Student: The target is the DUF4139 domain-containing protein from Candidatus Hydrogenedentes bacterium ADurb.Bin179: MRLTLGKAFDVVGDRTQDDYKALGPNSHESAFTIVVRNRKDTAIKVDVVEPMPGDWTVLEESSPHVKKDARTAIFTLDVPADGEVKLSYRVRVKS

The starting nanobody, numbered sequentially rather than by an antibody scheme, is: QVQLQESGGGLVQPGGSLRLSCAASGTIDSEDNMGWYRQAPGKERELVASIIMGRIILYAESVEGRFTISRDNVKNTLYLQMNSLKPEDTAMYYCRDWDSQSWGQGTQVTVSS

A model of the two together, with the target as the first chain:
Amino acid sequence: MRLTLGKAFDVVGDRTQDDYKALGPNSHESAFTIVVRNRKDTAIKVDVVEPMPGDWTVLEESSPHVKKDARTAIFTLDVPADGEVKLSYRVRVKS
Amino acid sequence: QVQLQESGGGLVQPGGSLRLSCAASGTIDSEDNMGWYRQAPGKERELVASIIMGRIILYAESVEGRFTISRDNVKNTLYLQMNSLKPEDTAMYYCRDWDSQSWGQGTQVTVSS
Repeated sequence: MRLTLGKAFDVVGDRTQDDYKALGPNSHESAFTIVVRNRKDTAIKVDVVEPMPGDWTVLEESSPHVKKDARTAIFTLDVPADGEVKLSYRVRVKS
Repeated sequence: QVQLQESGGGLVQPGGSLRLSCAASGTIDSEDNMGWYRQAPGKERELVASIIMGRIILYAESVEGRFTISRDNVKNTLYLQMNSLKPEDTAMYYCRDWDSQSWGQGTQVTVSS
């Protein structure tokens, strides 16, 4: 059997929390960078599904999000062939 | 040791819907890389949809907009919702956990005209 294992390994992600700022006992801001690397020779489209607790507002973003529901933001990214894209965003959460 | 069990396949008319389930036994991290593959007769197994790090979702172009991958971490189950099914979707569907390198036994989906 020939395995096409490289397809799952051909797309790699990395997620880093860049900042955290407490604003009060029930409020904070967080910033994140997600890097998606595409090792395929064709461009791809991916959805980055980010859980969002409480009452949330995206303050800064490198790519637009869609609010899927009260607890979920989705960022859709186009990743070039043999390339990468960085998604960065800052969110304020009040719980 | 992780064991994967697919279910939910069957015979359906074009335009119909099916929901596949992949129940996992054993220890699976919520951030494991998981996905659905399919293999039609005489063809190589191909990736249909994957979840990377529990949050980055990729679909094969042929299924985008029609299929939705999701995971229930409480039930330890990976799902594939398949809508607007076409005869070309006929295949054996397999669940994979890349981090344990586990495969399920597969569930057959047949879309007949």

Tutor: All structures here are modelled, and the effects on binding are predicted from them, not measured.

Student: What comes of the first round, with the binder's Arg55 to Trp in CDR2 and Trp98 to Arg in CDR3?

Tutor: The pair is predicted to strengthen binding and becomes the template, the design we build on. Arg55 forms a salt bridge with target Glu50 but lies near the like-charged target Arg15. In a shifted pose, Trp55 spreads over target Gly13, Asp14, Arg15, Ile34 and Val48, keeping the backbone hydrogen bond to Val49. Arg98 still touches target Phe9 and adds a salt bridge to Asp10. Either replacement could account for the gain.

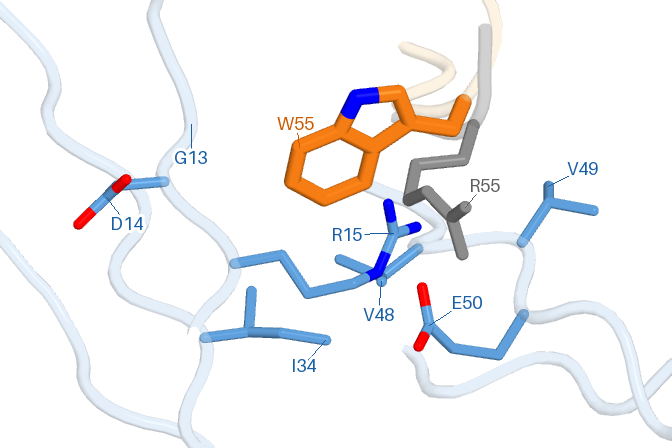
Arg55 to Trp, old side chain gray and new orange, with target residues including Arg15, Ile34 and Glu50 in blue. Throughout, dashed lines are the polar contacts of just the one model drawn; the text counts only contacts that most of the models share.

Student: What about Trp55 to Arg with Leu58 to Ile, both in CDR2?

Tutor: The calculation strongly disfavors them. Arg55 regains target Glu50 but gives up Ile34 and Val48, while Ile58 trades target Ile44 for Val11. The pose moves, and binder Arg98 loses its salt bridge.

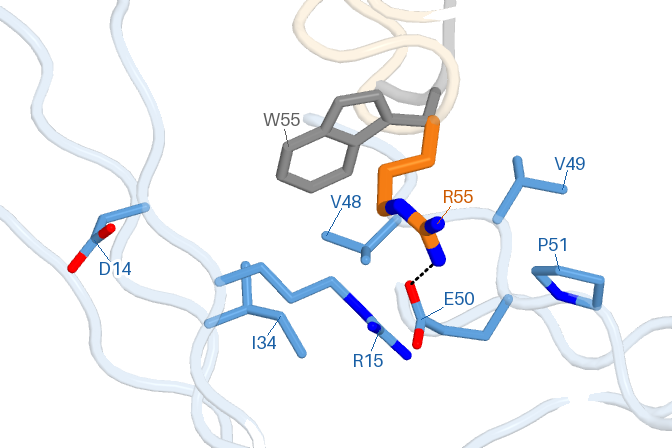
Trp55 to Arg near target Arg15, Ile34 and Glu50.

Student: And Ile56 to Gln in CDR2, with Asp99 to Pro in CDR3?

Tutor: These are predicted to destabilize the complex greatly, and no reliable pose emerges. Ile56 rests against target Val36 and Val46, which a polar amide probably suits poorly. The backbone of Asp99 hydrogen-bonds to target Lys7, and proline may distort that arrangement.

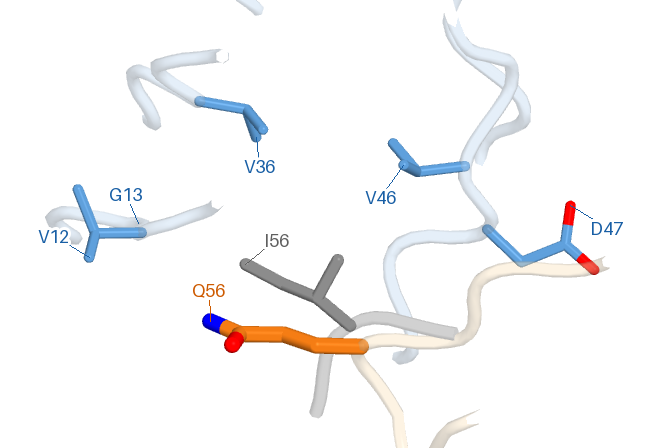
Ile56 to Gln, laid onto the template's pose, near target Val36 and Val46.

Student: Suppose we combine Trp55 to Asp with Arg96 to Trp and Asp99 to Lys in CDR3?

Tutor: Binding is predicted to weaken sharply, with the binder's placement uncertain. Asp55 would put a negative charge near target Asp14 and Glu50, and Lys99 a positive one near target Lys7, so repulsion is plausible. Binder Arg96 has no stable target contact to lose.

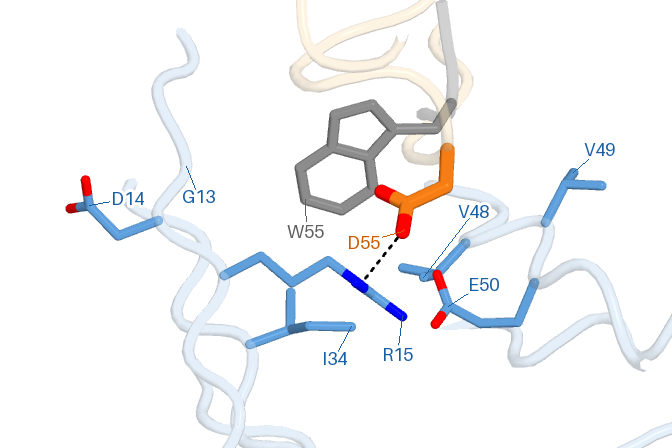
Trp55 to Asp near target Asp14, Arg15 and Glu50.

Student: How do Met53 to Leu and Leu58 to Phe fare in CDR2?

Tutor: They are heavily disfavored by the calculation, which gives no trustworthy pose. In the template, Met53 meets target Val12 and Gly13, and Leu58 meets target Ile44 and Val46. A phenyl ring may be too bulky at 58, though its effect isn't isolated.

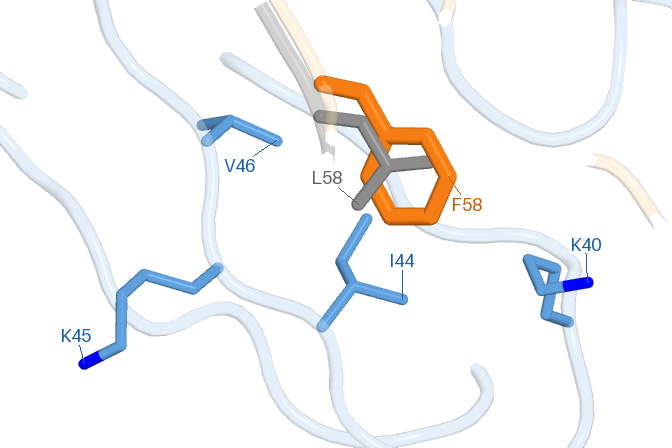
Leu58 to Phe beside target Ile44 and Val46.

Student: What if Met53 to Leu comes with Ile56 to Asp and Ile57 to Leu?

Tutor: That set is predicted to diminish binding greatly. The new contacts are unresolved, but Asp56 would bring a charge to target Val36 and Val46, where shedding water is likely costly. The other two replacements preserve hydrophobic character.

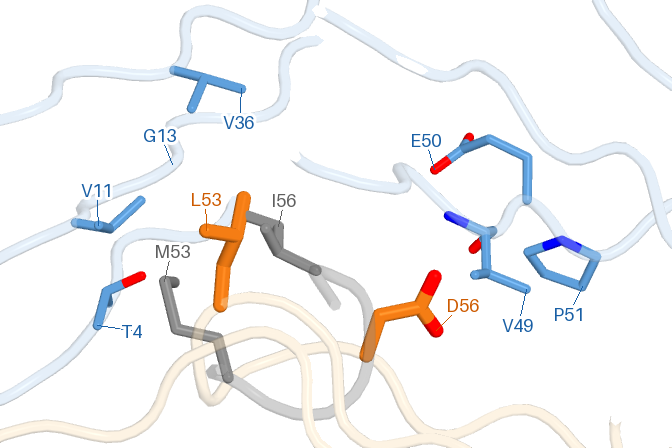
Met53 to Leu and Ile56 to Asp, with target Gly13 and Val36.

Student: What follows from Asn33 to Ser in CDR1, with Leu58 to Ile?

Tutor: Predicted binding weakens. The shorter Ser33 loses touch with target Phe9, and Ile58 again exchanges target Ile44 for Val11. Binder Arg98 gains a hydrogen bond to the target's Val11 backbone, apparently too little to compensate.

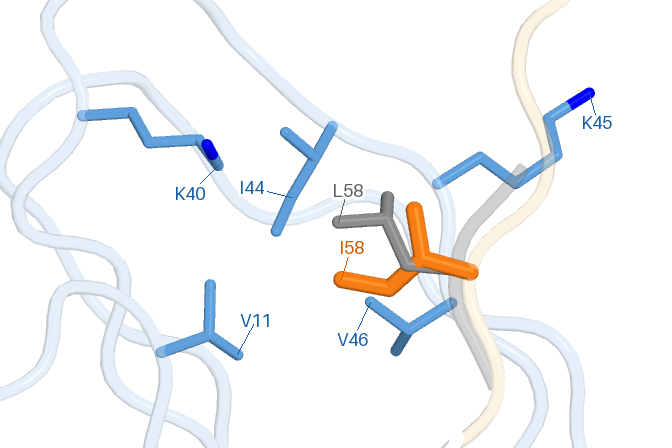
Leu58 to Ile among target Val11, Ile44 and Val46.

Student: And Ile52 to Val with Ile57 to Ala, both in CDR2?

Tutor: They are predicted to destabilize the complex severely, leaving no dependable pose. Ile52 touches target Val11, while Ile57 lies against target Val49 and bonds backbone to backbone with Asp47. Trimming both side chains may remove hydrophobic support for that strand pairing.

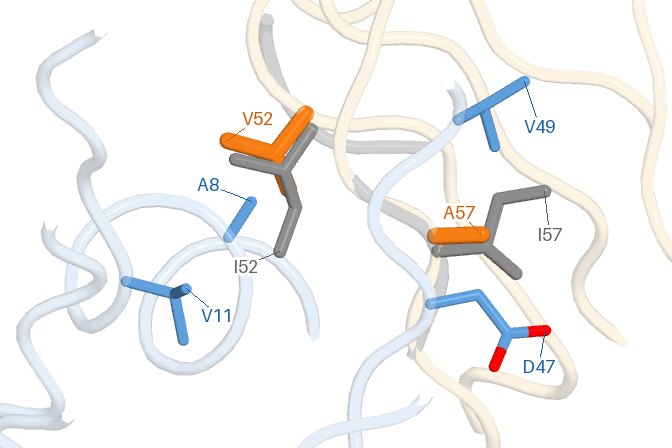
Ile57 to Ala and Ile52 to Val, with target Val11, Asp47 and Val49.

Student: How about Asn33 to Gln and Arg98 to Trp?

Tutor: This round is disfavored by the calculation. Both positions still reach target Phe9, but tryptophan cannot keep the salt bridge to target Asp10. That suggests arginine's polar tip is useful here.

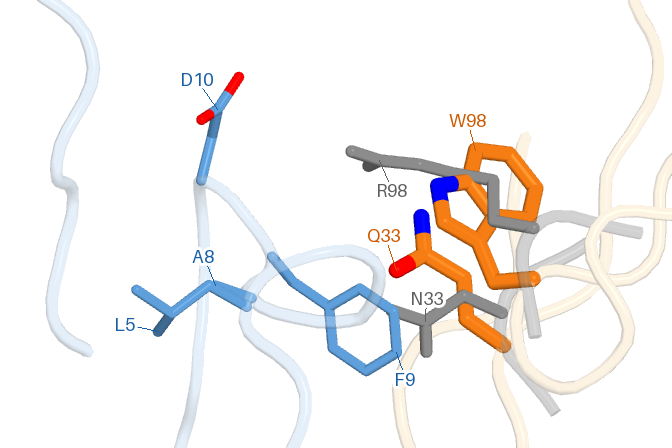
Arg98 to Trp and Asn33 to Gln near target Phe9 and Asp10.

Student: What do Trp55 to His and Leu58 to Asn do?

Tutor: They are predicted to weaken binding greatly, and the binder cannot be placed with confidence. Histidine offers less surface to target Ile34 and Val48, and asparagine would set a polar group against target Ile44 and Val46. Both could hurt.

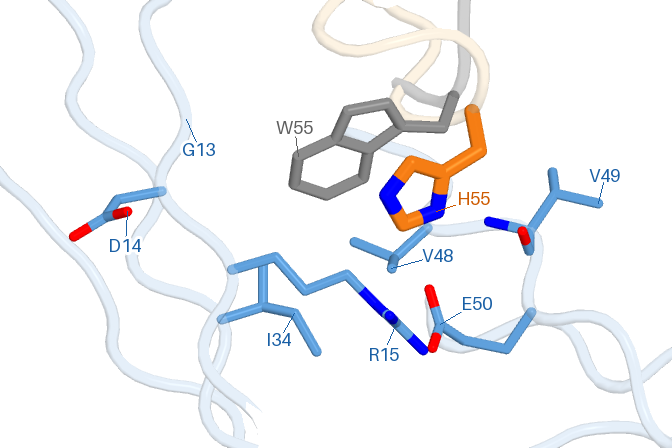
Trp55 to His beside target Arg15, Ile34 and Val48.

Student: What about Trp55 to Arg, Ile57 to Leu and Leu58 to Val together?

Tutor: The trio is predicted to boost binding and gives the new template. Arg55 recovers its salt bridge with target Glu50, Leu57 keeps its backbone bond to target Asp47 while also leaning on that residue, and Val58 reaches target Val11 as well as Ile44 and Val46. As the pose shifts, binder Tyr59 pairs its backbone with target Lys45, framework Tyr37 hydrogen-bonds to target Asp10, and framework Leu47 meets target Lys40. Binder positions 33, 53 and 56 give up contacts. Since Arg55 is disfavored alongside Ile58, its value seems to depend on its neighbors.

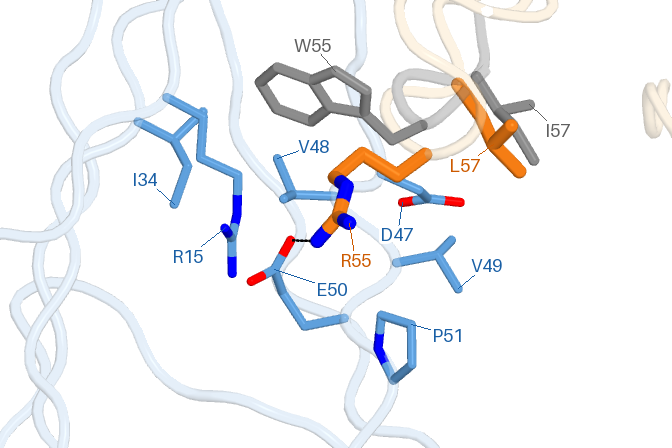
Trp55 to Arg and Ile57 to Leu, with target Arg15, Asp47, Val49 and Glu50.

Student: From there, what happens with Leu57 to Met and Arg98 to Trp?

Tutor: Predicted binding diminishes steeply. Met57 keeps the backbone bond but no longer leans on target Asp47. Trp98 stays by target Phe9 but loses the hydrogen bond that this template's Arg98 makes to the target's Val11 backbone. The binder shifts, and its Tyr37 and Leu47 contacts disappear.

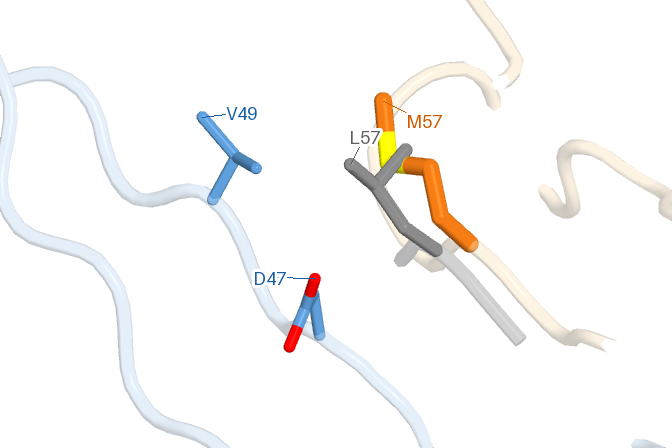
Leu57 to Met beside target Asp47 and Val49.

Student: And Leu57 to His with Asp99 to Glu?

Tutor: Predicted binding is essentially unchanged, so the template stays. His57 retains the backbone bond to target Asp47 and contact with Val49, although binder Tyr37 loses its hydrogen bond. Neither acid at binder position 99 engages the target steadily here.

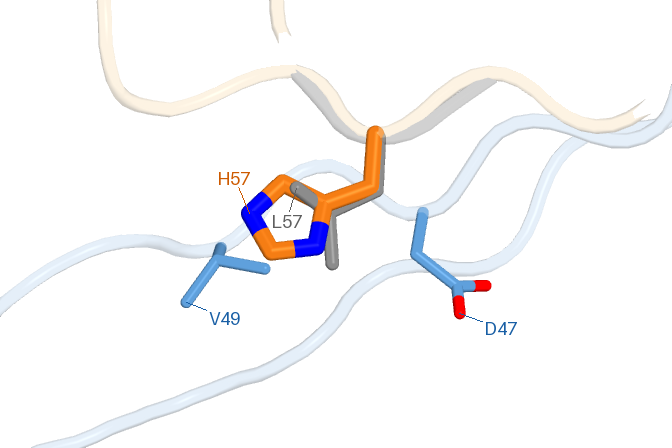
Leu57 to His beside target Asp47 and Val49.

Student: How does the round with Asn33 to Gly and Met53 to Leu turn out?

Tutor: It is predicted to stabilize the complex, and both replacements enter the template. Leu53 touches target Asp14 where methionine touches Gly13. Binder position 33 has no lasting contact either way, but neighboring Asp32 gains target Phe9, while binder Val58 loses target Val46. Glycine may let CDR1 settle differently, though neither replacement is isolated. Leu53 also appears in two disfavored sets, so its partners or the earlier template may explain those.

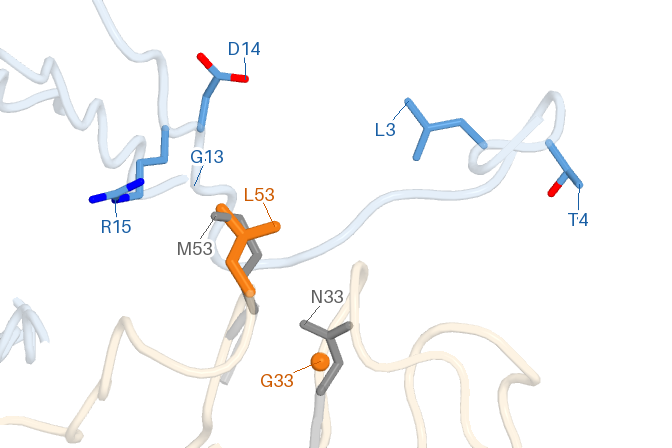
Met53 to Leu and Asn33 to Gly, with target Gly13, Asp14 and Arg15.

Student: What of Ile52 to Phe, Ile56 to Leu and Tyr59 to Gln, all in CDR2?

Tutor: The calculation disfavors them by a wide margin and yields no convincing pose. In the template, Ile52 meets target Val11, Ile56 meets target Ile34, and Tyr59 pairs with the target's Lys45 backbone. Altered shapes may spoil that fit, but the cause can't be singled out.

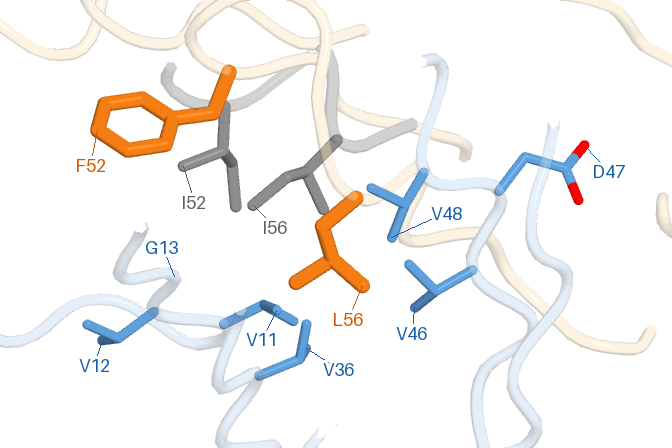
Ile56 to Leu and Ile52 to Phe, laid onto the template's pose, near target Val11, Val36 and Val46.

Student: And Asp32 to Lys in CDR1, with Leu57 to Val?

Tutor: Binding is predicted to weaken a great deal. Reversing the charge at 32 removes a salt bridge to target Lys7 and the contact with Phe9. The shorter Val57 keeps its backbone bond but misses target Val49. The pose moves too, breaking the contacts of binder Tyr37 and Leu47.

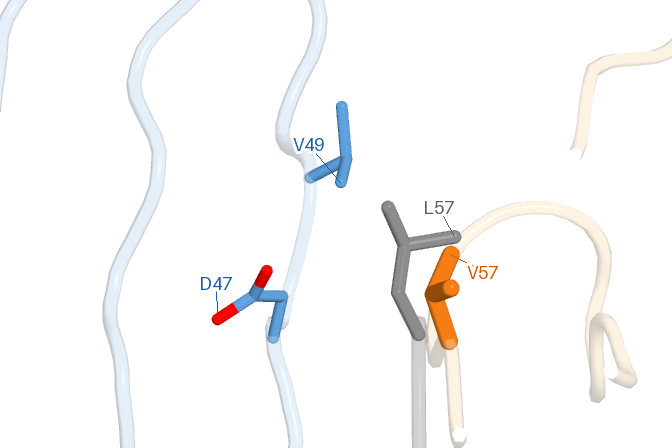
Leu57 to Val beside target Asp47 and Val49.

Student: What about Ile52 to Leu and Leu57 to Tyr?

Tutor: The calculation finds little difference, and the template is kept. Leu52 holds target Val11 and adds Val12. Tyr57 preserves the backbone bond to target Asp47 and the contact with Val49, suggesting room for a ring.

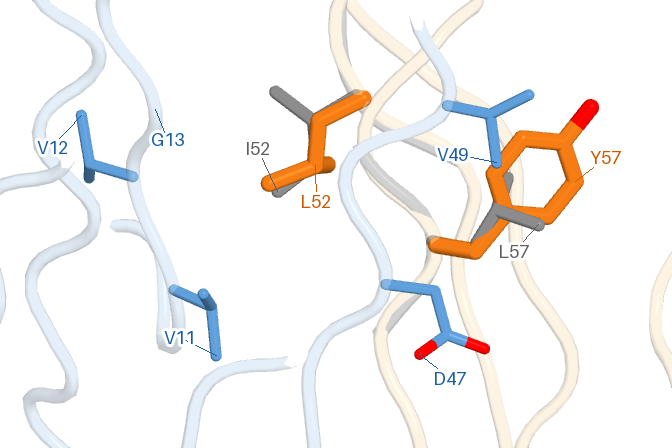
Leu57 to Tyr and Ile52 to Leu, with target Val11, Val12, Asp47 and Val49.

Student: Which design is best overall?

Tutor: The one differing from the start by Asn33 to Gly, Met53 to Leu, Ile57 to Leu, Leu58 to Val and Trp98 to Arg. Its interface is confidently modelled, and it is predicted to bind far more strongly than the start: QVQLQESGGGLVQPGGSLRLSCAASGTIDSEDGMGWYRQAPGKERELVASIILGRILVYAESVEGRFTISRDNVKNTLYLQMNSLKPEDTAMYYCRDRDSQSWGQGTQVTVSS

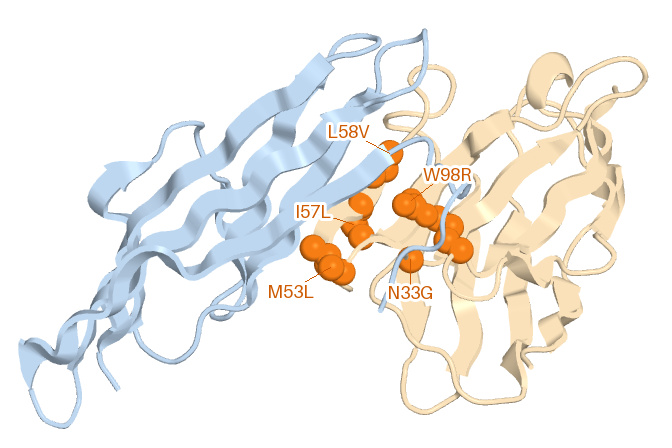
The whole final complex, target pale blue and binder pale orange, with side chains that differ from the start as orange spheres.

Student: So what does this target want from a binder?

Tutor: The predictions favor a CDR2 that runs along a target strand, with the backbones of binder positions 55, 57 and 59 bonding to target Val49, Asp47 and Lys45. They favor aliphatic side chains around it: Ile or Leu at 52, Leu at 53, Ile at 56 and a compact Val at 58. Position 57 accepts Leu, His or Tyr, all reaching target Val49, though Met reaches it too in a disfavored pair. Position 55 takes Trp or Arg, depending on its neighbors.

At the target loop bearing Lys7, Phe9 and Asp10, they favor binder Asp32 beside Gly33, with Arg98 and framework Tyr37 supplying hydrogen bonds. They disfavor sets with polar residues at 56 or 58, Phe at 52 or 58, short side chains at 57, Asp or His at 55, Lys at 32 or Trp at 98. Every round combines replacements, so these individual preferences remain inferences.